The nanobody covers a patch of helices and loops on a SnoaL-like domain-containing protein from Alphaproteobacteria. This surface offers acidic side chains, exposed backbone groups that can form hydrogen bonds, and a few small nonpolar residues.

The target sequence: MSSSEEVVRTWFRRVWEEEDVSAIDEMLQHDTNASGFGSQTLVGPEQFKQMHAALCALISNTKVTFDKFMQQDDWISLLCTINANSTETGKAVSITGSAWIRTGDGKILEGYDHFDFMGLWAQLELLPQDCFEQGLSGQKIK

The starting nanobody (VHH): EVQLVESGGGLVQAGGSLRLSCVASGITISGHKMAWYRQPPGNERDWVATITDRAINYADSVKGRFTVSRDNAKNTLYLQMNSLEPEDTATYYCWDSSASIWGQGTLVTVSS

Here is the predicted structure of the unmutated complex.
């Protein structure tokens, strides 16, 4: 296992499965950018921790499965499945996503995440179950 | 120093009951997302239950047998375990997500 692969696998395990906030301070640099969590790029550990805390309030018992894992130079490209339970209801939730991550010196230097948050919101009952289909029809989702 | 200390583990026969305690120091646990996990010998850590101010949820394997409660005045999280089975044998860990801290665990052994 390459050092980049080990860094990325450790990142998902500690941050998302273990909800370990100290990993964010240890593994991000002050200028690490992360996109894919809303409309703005998160920069540095403090901004990432705010988004992380919000997500960890919504889901619990998170398990990450890597379906594909590729590397070129310092870049990792991955597909994964996230299984969890709603913190509020205990209902099982499952989403997929992808990420492109550049590593260096045991750290994450930048990340570009593409996770199915609309599907997550639907499973958490924050959006209608058919929100994707409503959007496909060109109608305002209600 | 911030720490969580579990206690109440021990040896019990199948069908018996135990009550685990998790006493927090250096932090106030009121309002925190907390959980119990367990690690059976030679296996990965398994989720047991999660508690917030809004909800308590359990793994399917323990529903109806285990109950989580929190006493904010004593700064303590509890796990009441009834109808214990040999499969419940594990080290039980208290975890506070809001404070990002784990306890060191307490061993529960259920004999047949």
């Amino acid at each position: 296992m390459s050092s980049s692969e080990e860094v990325v696998r450790t990142w998902f395990r500690r941050v998302w499965e273990e909800e370990d906030v100290s990993a964010i301070d240890e593994m991000l640099q002050h200028d690490t950018n992360a996109s894919g969590f809303g409309s703005q790029t998160l920069v540095g550990p403090e901004q990432f921790k705010q988004m992380h805390a919000a997500l960890c309030a919504l889901i619990s018992n998170t398990k990450v499965t890597f379906d594909k894992f590729m590397q070129q130079d310092d870049w990792i490209s991955l597909l994964c499945t996230i299984n969890a339970n709603s913190t509020e209801t205990g209902k099982a939730v499952s989403i997929t996503g992808s990420a492109w991550i550049r590593t260096g010196d045991g750290k994450i230097l930048e990340g570009y995440d593409h996770f199915d948050f609309m599907g997550l919101w639907a499973q958490l009952e924050l959006l209608p179950q058919d929100c994707f289909e409503q959007g496909l029809s060109g109608q305002k989702i209600k | 120093e911030v720490q969580l200390v579990e206690s109440g583990g021990g040896l019990v026969q199948a069908g018996g009951s135990l009550r685990l305690s998790c006493v927090a120091s250096g932090i106030t646990i009121s309002g925190h997302k907390m959980a119990w996990y367990r690690q059976p010998p030679g296996n990965e850590r398994d989720w047991v239950a999660t508690i917030t101010d809004r909800a308590i949820n359990y793994a399917d394997s323990v529903k109806g047998r285990f109950t989580v409660s929190r006493d904010n005045a004593k700064n303590t999280l509890y796990l009441q375990m009834n109808s214990l089975e040999p499969e419940d044998t594990a080290t039980y860990y208290c975890w506070d997500s809001s404070a990002s801290i784990w306890g060191q665990g307490t061993l529960v052994t259920v004999s047949s």

All structures and binding outcomes described here come from computation rather than measurement. Residues are numbered sequentially along each chain, not by an antibody scheme.

At the start, the binder's Lys33, in CDR1, forms a salt bridge with target Glu19 and hydrogen bonds with target Ser60 and the backbone of Cys56 and Ile59. CDR2 lies along the target loop from Thr87 to Gly90, CDR3 meets target Glu19 and Val21, and the framework's Trp47 rests against target Asn61 and Asn85. Each design is made from, and compared with, the best one so far, called the baseline.

## Leucine at 55, threonine at 100

What happens when A55L/S100T adds bulk to both CDR2 and CDR3? The design comes out far behind in the prediction, and the baseline stays.

The binder's Ala55 sits against target Glu88, while its Ser100 hydrogen bonds to the backbone of target Val21. Leucine is much larger than alanine, and threonine adds a methyl beside the hydroxyl. Either might disturb the fit, but the mutant cannot be placed reliably on the target, and neither mutation can be singled out.

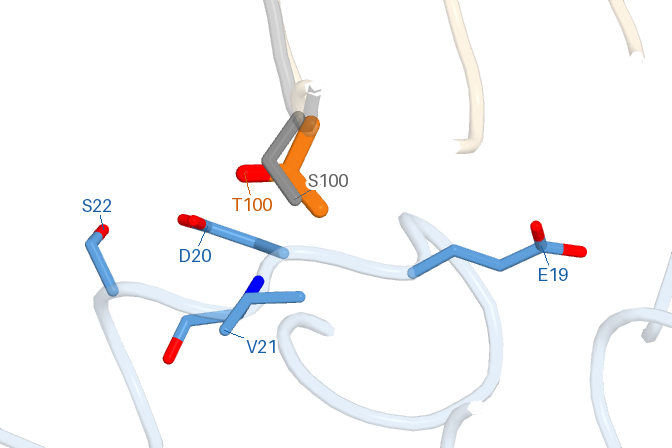
S100T overlaid on the baseline pose near target Glu19, Asp20 and Val21, with the old side chain gray, the new one orange and target residues blue. Dashes in these pictures mark polar contacts in a single prediction; the text counts only contacts that most of the models share.

## Valine at 57, glutamate at 98

How does N57V/S98E fare, with a nonpolar residue in CDR2 and an acid in CDR3? The predicted effect is negative, so both mutations are dropped.

The binder's Asn57 hydrogen bonds to the backbone of target Thr87, Glu88 and Gly90. Valine keeps the packing against target Thr89 and Gly90 but loses those bonds, perhaps with too little in return. Binder position 98 makes no lasting contact as serine or glutamate, though added negative charge could still matter near an acidic surface.

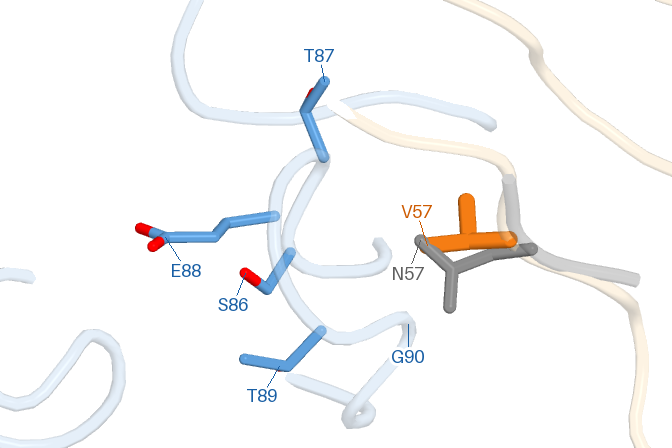
N57V beside the target stretch from Ser86 to Gly90.

## Isoleucine at 52, threonine at 100

And if the threonine in CDR3 has a different CDR2 partner, as in T52I/S100T? This pair is predicted to impair binding severely and is set aside.

The binder's Thr52 only grazes target Thr87, and the mutant has no dependable pose. Both designs containing S100T fare badly, which casts suspicion on disturbing the bond to target Val21, but each carries another mutation that could be responsible.

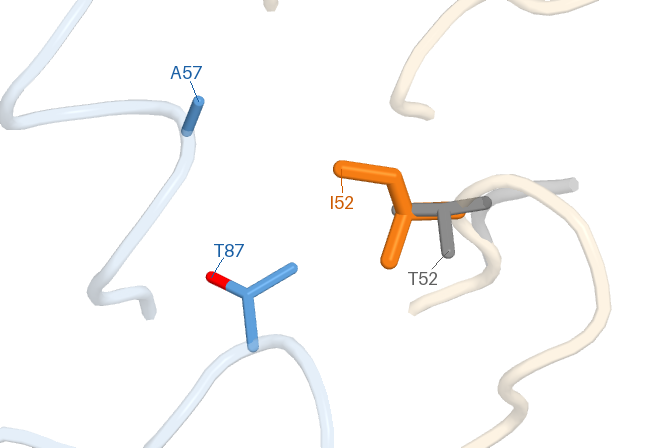
T52I superimposed on the baseline pose, with target Ala57 and Thr87.

## Histidine at 57

Can one polar side chain stand in for another in CDR2, with N57H? The mutation is predicted to destabilize the complex greatly, and Asn57 stays.

Here the cause is a single substitution, although no trustworthy arrangement emerges to show its contacts. Histidine can form hydrogen bonds, but its rigid ring probably cannot follow the backbone of the target loop as the smaller amide does.

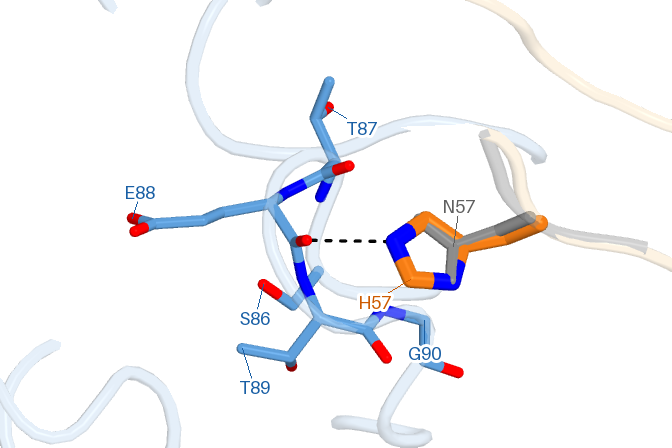
N57H next to target Thr87, Glu88, Thr89 and Gly90.

## Lysines at 54 and 55

What does extra positive charge in CDR2 do, through R54K/A55K? Its predicted effect is strongly negative, leaving the baseline unchanged.

Both original residues engage target Glu88, the binder's Arg54 by a salt bridge and Ala55 by packing. Lysine keeps the charge at 54 but lacks arginine's flat, branched head, and at 55 it puts a long chain in place of a methyl. The mutant's position is unresolved, but complementary charge alone appears insufficient.

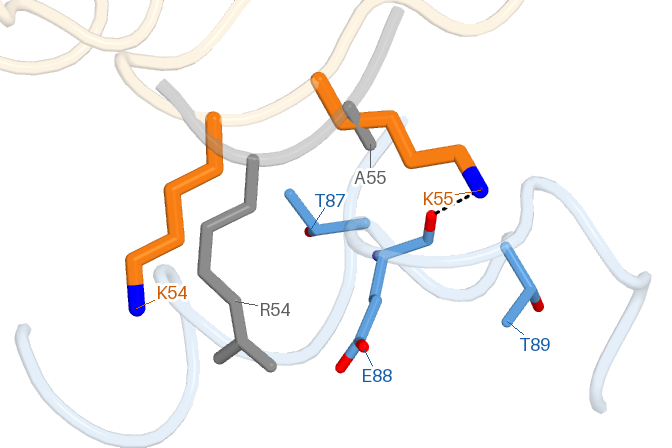
R54K/A55K with target Thr87, Glu88 and Thr89.

## Aspartate at 97

What would you expect from S97D, in CDR3? It falls far behind in the prediction and is discarded.

The binder's Ser97 hydrogen bonds to target Glu19. Aspartate removes the donor and would bring a negative charge up to another one. Repulsion is a plausible explanation, though there is no reliable mutant structure to confirm it.

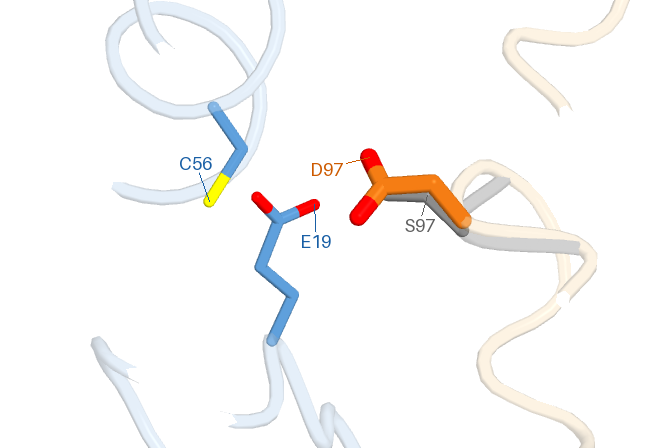
S97D laid over the baseline pose, near target Glu19 and Cys56.

## Valine at 52, phenylalanine at 54

Suppose T52V/R54F makes CDR2 more hydrophobic: what follows? The pair is predicted to destabilize the complex sharply, and neither mutation is kept.

Phenylalanine cannot reproduce the salt bridge from the binder's Arg54 to target Glu88, and valine removes a hydroxyl near target Thr87. Losing the salt bridge seems the likelier cost, but with two mutations and no settled pose, that remains an inference.

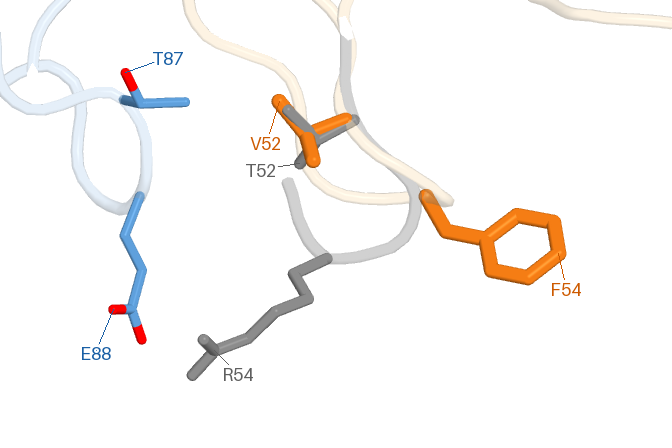
T52V/R54F placed on the baseline pose beside target Thr87 and Glu88.

## Arginine at 33, glutamine at 100

How about K33R/S100Q, which keeps a positive charge in CDR1 and a polar group in CDR3? The predicted effect is large and negative, so the baseline holds.

The binder's Lys33 reaches target Glu19, Ser60 and nearby backbone with a compact amino group, where arginine's broader tip may not fit. Glutamine may also be too long to preserve the bond from Ser100 to target Val21. The mutant docks too uncertainly to distinguish these possibilities.

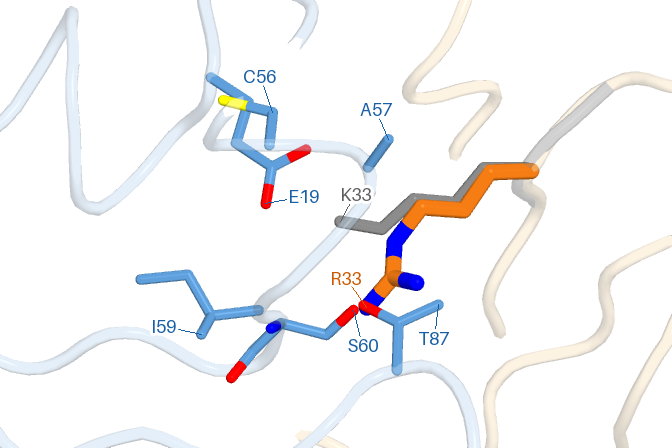
K33R overlaid on the baseline pose among target Glu19, Cys56, Ile59 and Ser60.

## Asparagine at 54, isoleucine at 100

Where does R54N/S100I land, with one mutation each in CDR2 and CDR3? It comes out far behind in the prediction and goes no further.

Asparagine has no charge to pair with target Glu88, and isoleucine has no hydroxyl to offer the backbone of target Val21. No convincing bound arrangement appears, and either loss could contribute.

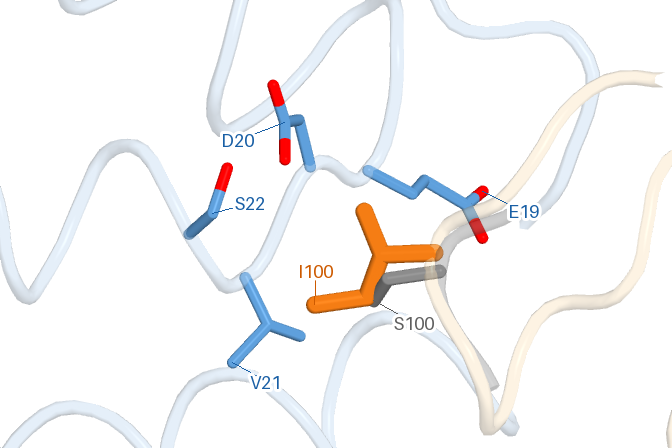
S100I superimposed on the baseline pose near target Glu19, Asp20 and Val21.

## Asparagine at 97, arginine at 100

What if S97N/S100R lengthens both of these CDR3 side chains? The pair is predicted to improve binding and becomes the baseline.

Both residues now reach a target helix. The binder's Asn97 leaves target Glu19, hydrogen bonds to the backbone of Ala53 and rests against Cys56. Its Arg100 gives up the backbone bond to target Val21, lies along Val21, His52 and Ala53, and hydrogen bonds to His52. Arginine's long stem and polar tip plausibly suit this mixed surface, though the gain belongs to the pair.

Elsewhere, the binder's Lys33 loses its salt bridge with target Glu19 and its packing on Ser60, while gaining contact with target Ala57 and Thr87, including a hydrogen bond to the latter. The binder's Asn57 loses its bond to the backbone of target Glu88.

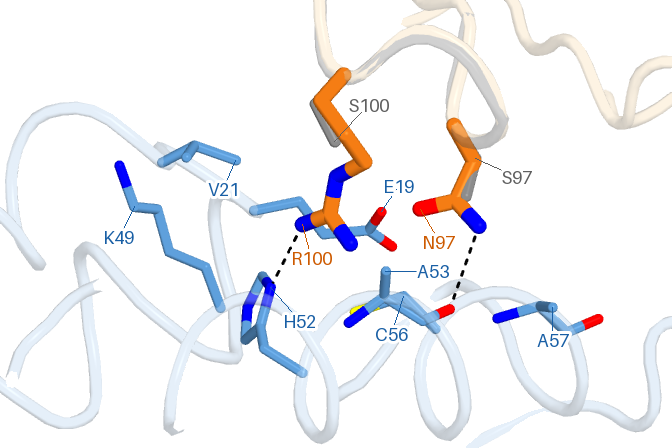
S97N/S100R, with the old binder laid onto the new pose, near target Glu19, Val21, His52, Ala53 and Cys56.

## Serines at 52 and 55

How does this baseline respond to T52S/A55S in CDR2? The mutations are predicted to impair binding greatly, and the design is dropped.

The binder loses a methyl at 52, which only brushes target Thr87, and gains a hydroxyl at 55, beside target Glu88. The mutant has no reliable placement, and these modest contacts do not explain so large an effect.

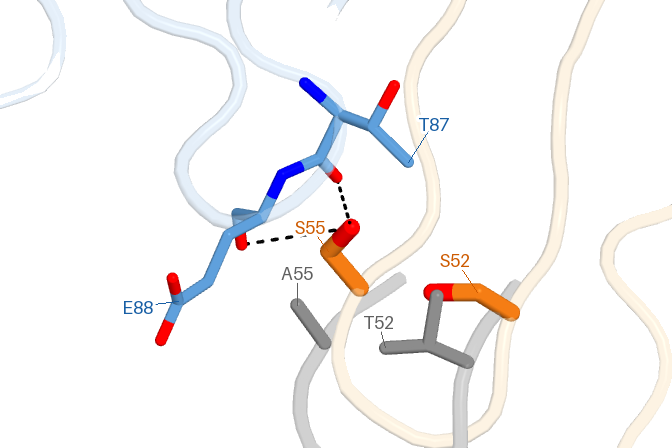
T52S/A55S beside target Thr87 and Glu88.

## Serine at 55, isoleucine at 57

What about the same serine at 55 in another CDR2 pairing, A55S/N57I? This design comes out far ahead in the prediction, and both mutations are carried forward.

The binder's Ser55 still touches target Glu88 and adds a hydrogen bond to the backbone of Thr87. Its Ile57 gives up asparagine's bond to that same target residue and stays against Gly90. One reading is that serine takes over the polar job while isoleucine supplies a nonpolar surface.

Farther away, the binder's Lys33 regains its salt bridge with target Glu19 and packs against Cys56, but loses its hydrogen bond to Thr87. In the framework, Tyr37 meets target Glu18, Glu44 no longer sits close to the like-charged target Glu17, and Asp46 loses a salt bridge with target Lys63. The gain may therefore reflect a wider adjustment of the interface.

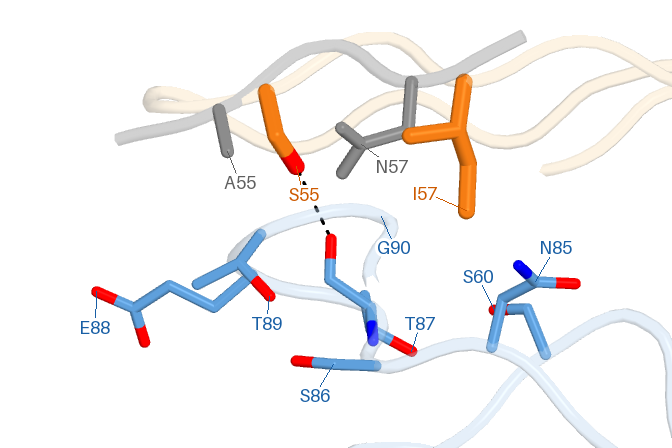
A55S/N57I with target Ser60 and the stretch from Asn85 to Gly90.

## Serine at 50

Does removing one methyl from CDR2, with T50S, matter? It is predicted to stabilize the complex, and Ser50 joins the baseline.

Threonine and serine both hydrogen bond to target Ser60, so the local contact does not explain the gain. Elsewhere, the binder's Asp46 recovers its salt bridge with target Lys63 and its Ile57 meets target Thr87, while its Lys33 stops packing against target Cys56 and Ala57. The smaller side chain may let the surfaces settle differently.

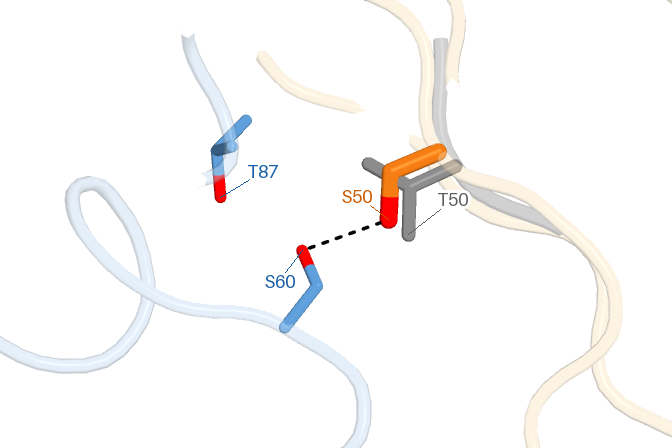
T50S near target Ser60 and Thr87.

## Asparagine at 57

What happens when I57N restores the original CDR2 residue? The predicted effect is strongly negative, so isoleucine remains.

The binder's Asn57 hydrogen bonds to the backbone of target Thr87, but the packing against Thr87 and Gly90 disappears. The binder also loses the contact of Tyr37 with target Glu18, the bond from Ser50 to target Ser60, and the packing of Trp95 against target Glu19.

This reversal isolates the value of Ile57 in the present baseline, where it seems to help seat the whole binder. Hydrophobicity alone may not be the reason, since the shorter valine falls behind in the starting background when paired with S98E.

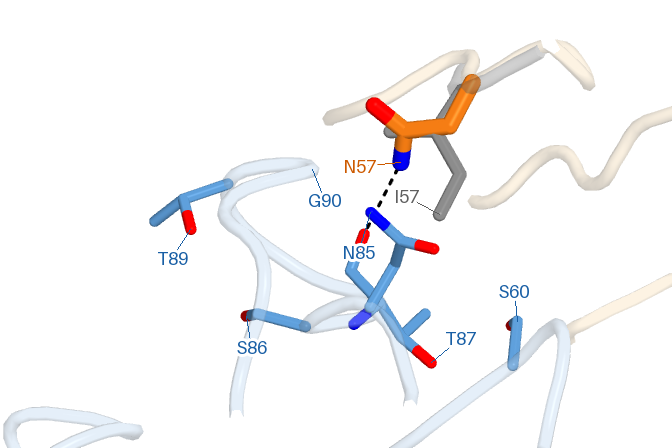
I57N with target Ser60, Asn85, Thr87, Thr89 and Gly90.

## Isoleucine at 100

And what of a branched nonpolar residue in CDR3, with R100I? It is predicted to impair binding severely, and Arg100 is retained.

In the baseline, the binder's Arg100 hydrogen bonds to target His52 and the backbone of Lys49 while resting against Ala53. Isoleucine is shorter and its side chain cannot make those bonds. That probably accounts for the loss, although the mutant's pose is uncertain.

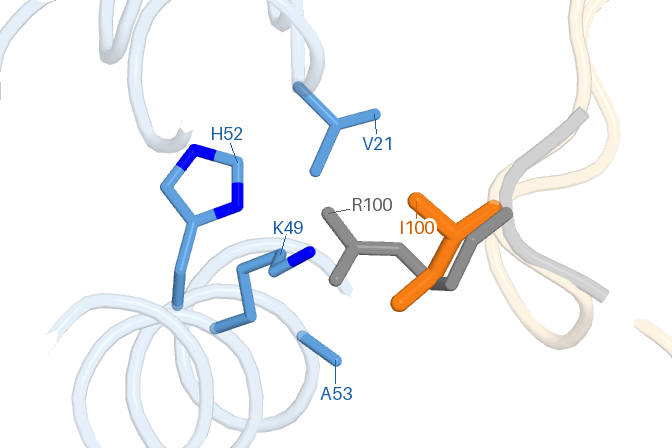
R100I overlaid on the baseline pose near target Val21, Lys49, His52 and Ala53.

## What the target wants

The best design overall carries T50S/A55S/N57I/S97N/S100R and comes out far ahead of the start in the prediction, with a confidently modelled interface.

Its sequence: EVQLVESGGGLVQAGGSLRLSCVASGITISGHKMAWYRQPPGNERDWVASITDRSIIYADSVKGRFTVSRDNAKNTLYLQMNSLEPEDTATYYCWDNSARIWGQGTLVTVSS

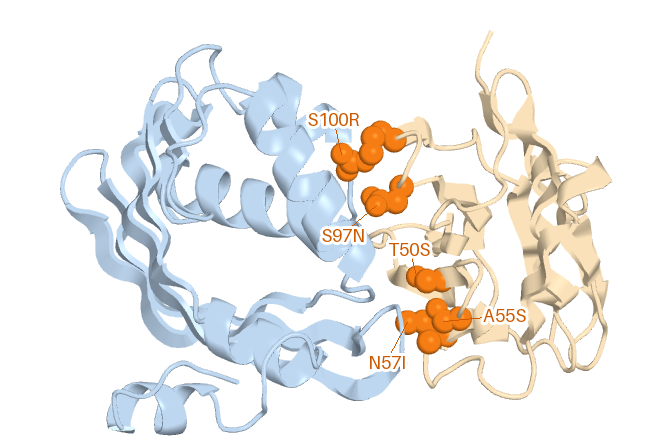
The whole final complex, with the target pale blue, the binder pale orange and side chains that differ from the start as orange spheres.

Along the target loop from Thr87 to Gly90, the predictions favor a mixed CDR2: arginine at 54 to pair with Glu88, a small hydroxyl at 55 to bond with the backbone, and isoleucine at 57 to pack against the loop. Around target Ser60, they favor lysine at binder position 33 and serine over threonine at 50. Along the target helix from Lys49 to Cys56, they favor hydrogen bond donors with reach, asparagine at 97 and arginine at 100. The support for Ser55 and Asn97 comes only from paired mutations.

The modelled interface also draws on binder residues left unmutated. The aromatic Tyr37, Trp95 and Trp102 gather around target Glu19, Trp47 covers target Ser60 and Asn61, and Asp46 pairs with target Lys63.

In the binder, the predictions argue against aspartate at 97, histidine or a return to asparagine at 57, and isoleucine at 100. Less directly, they disfavor bulk at 55 and replacing Lys33, Thr52 or Arg54. Overall, they favor side chains sized to meet this target's exposed backbone, with positive charge and nonpolar packing at specific positions.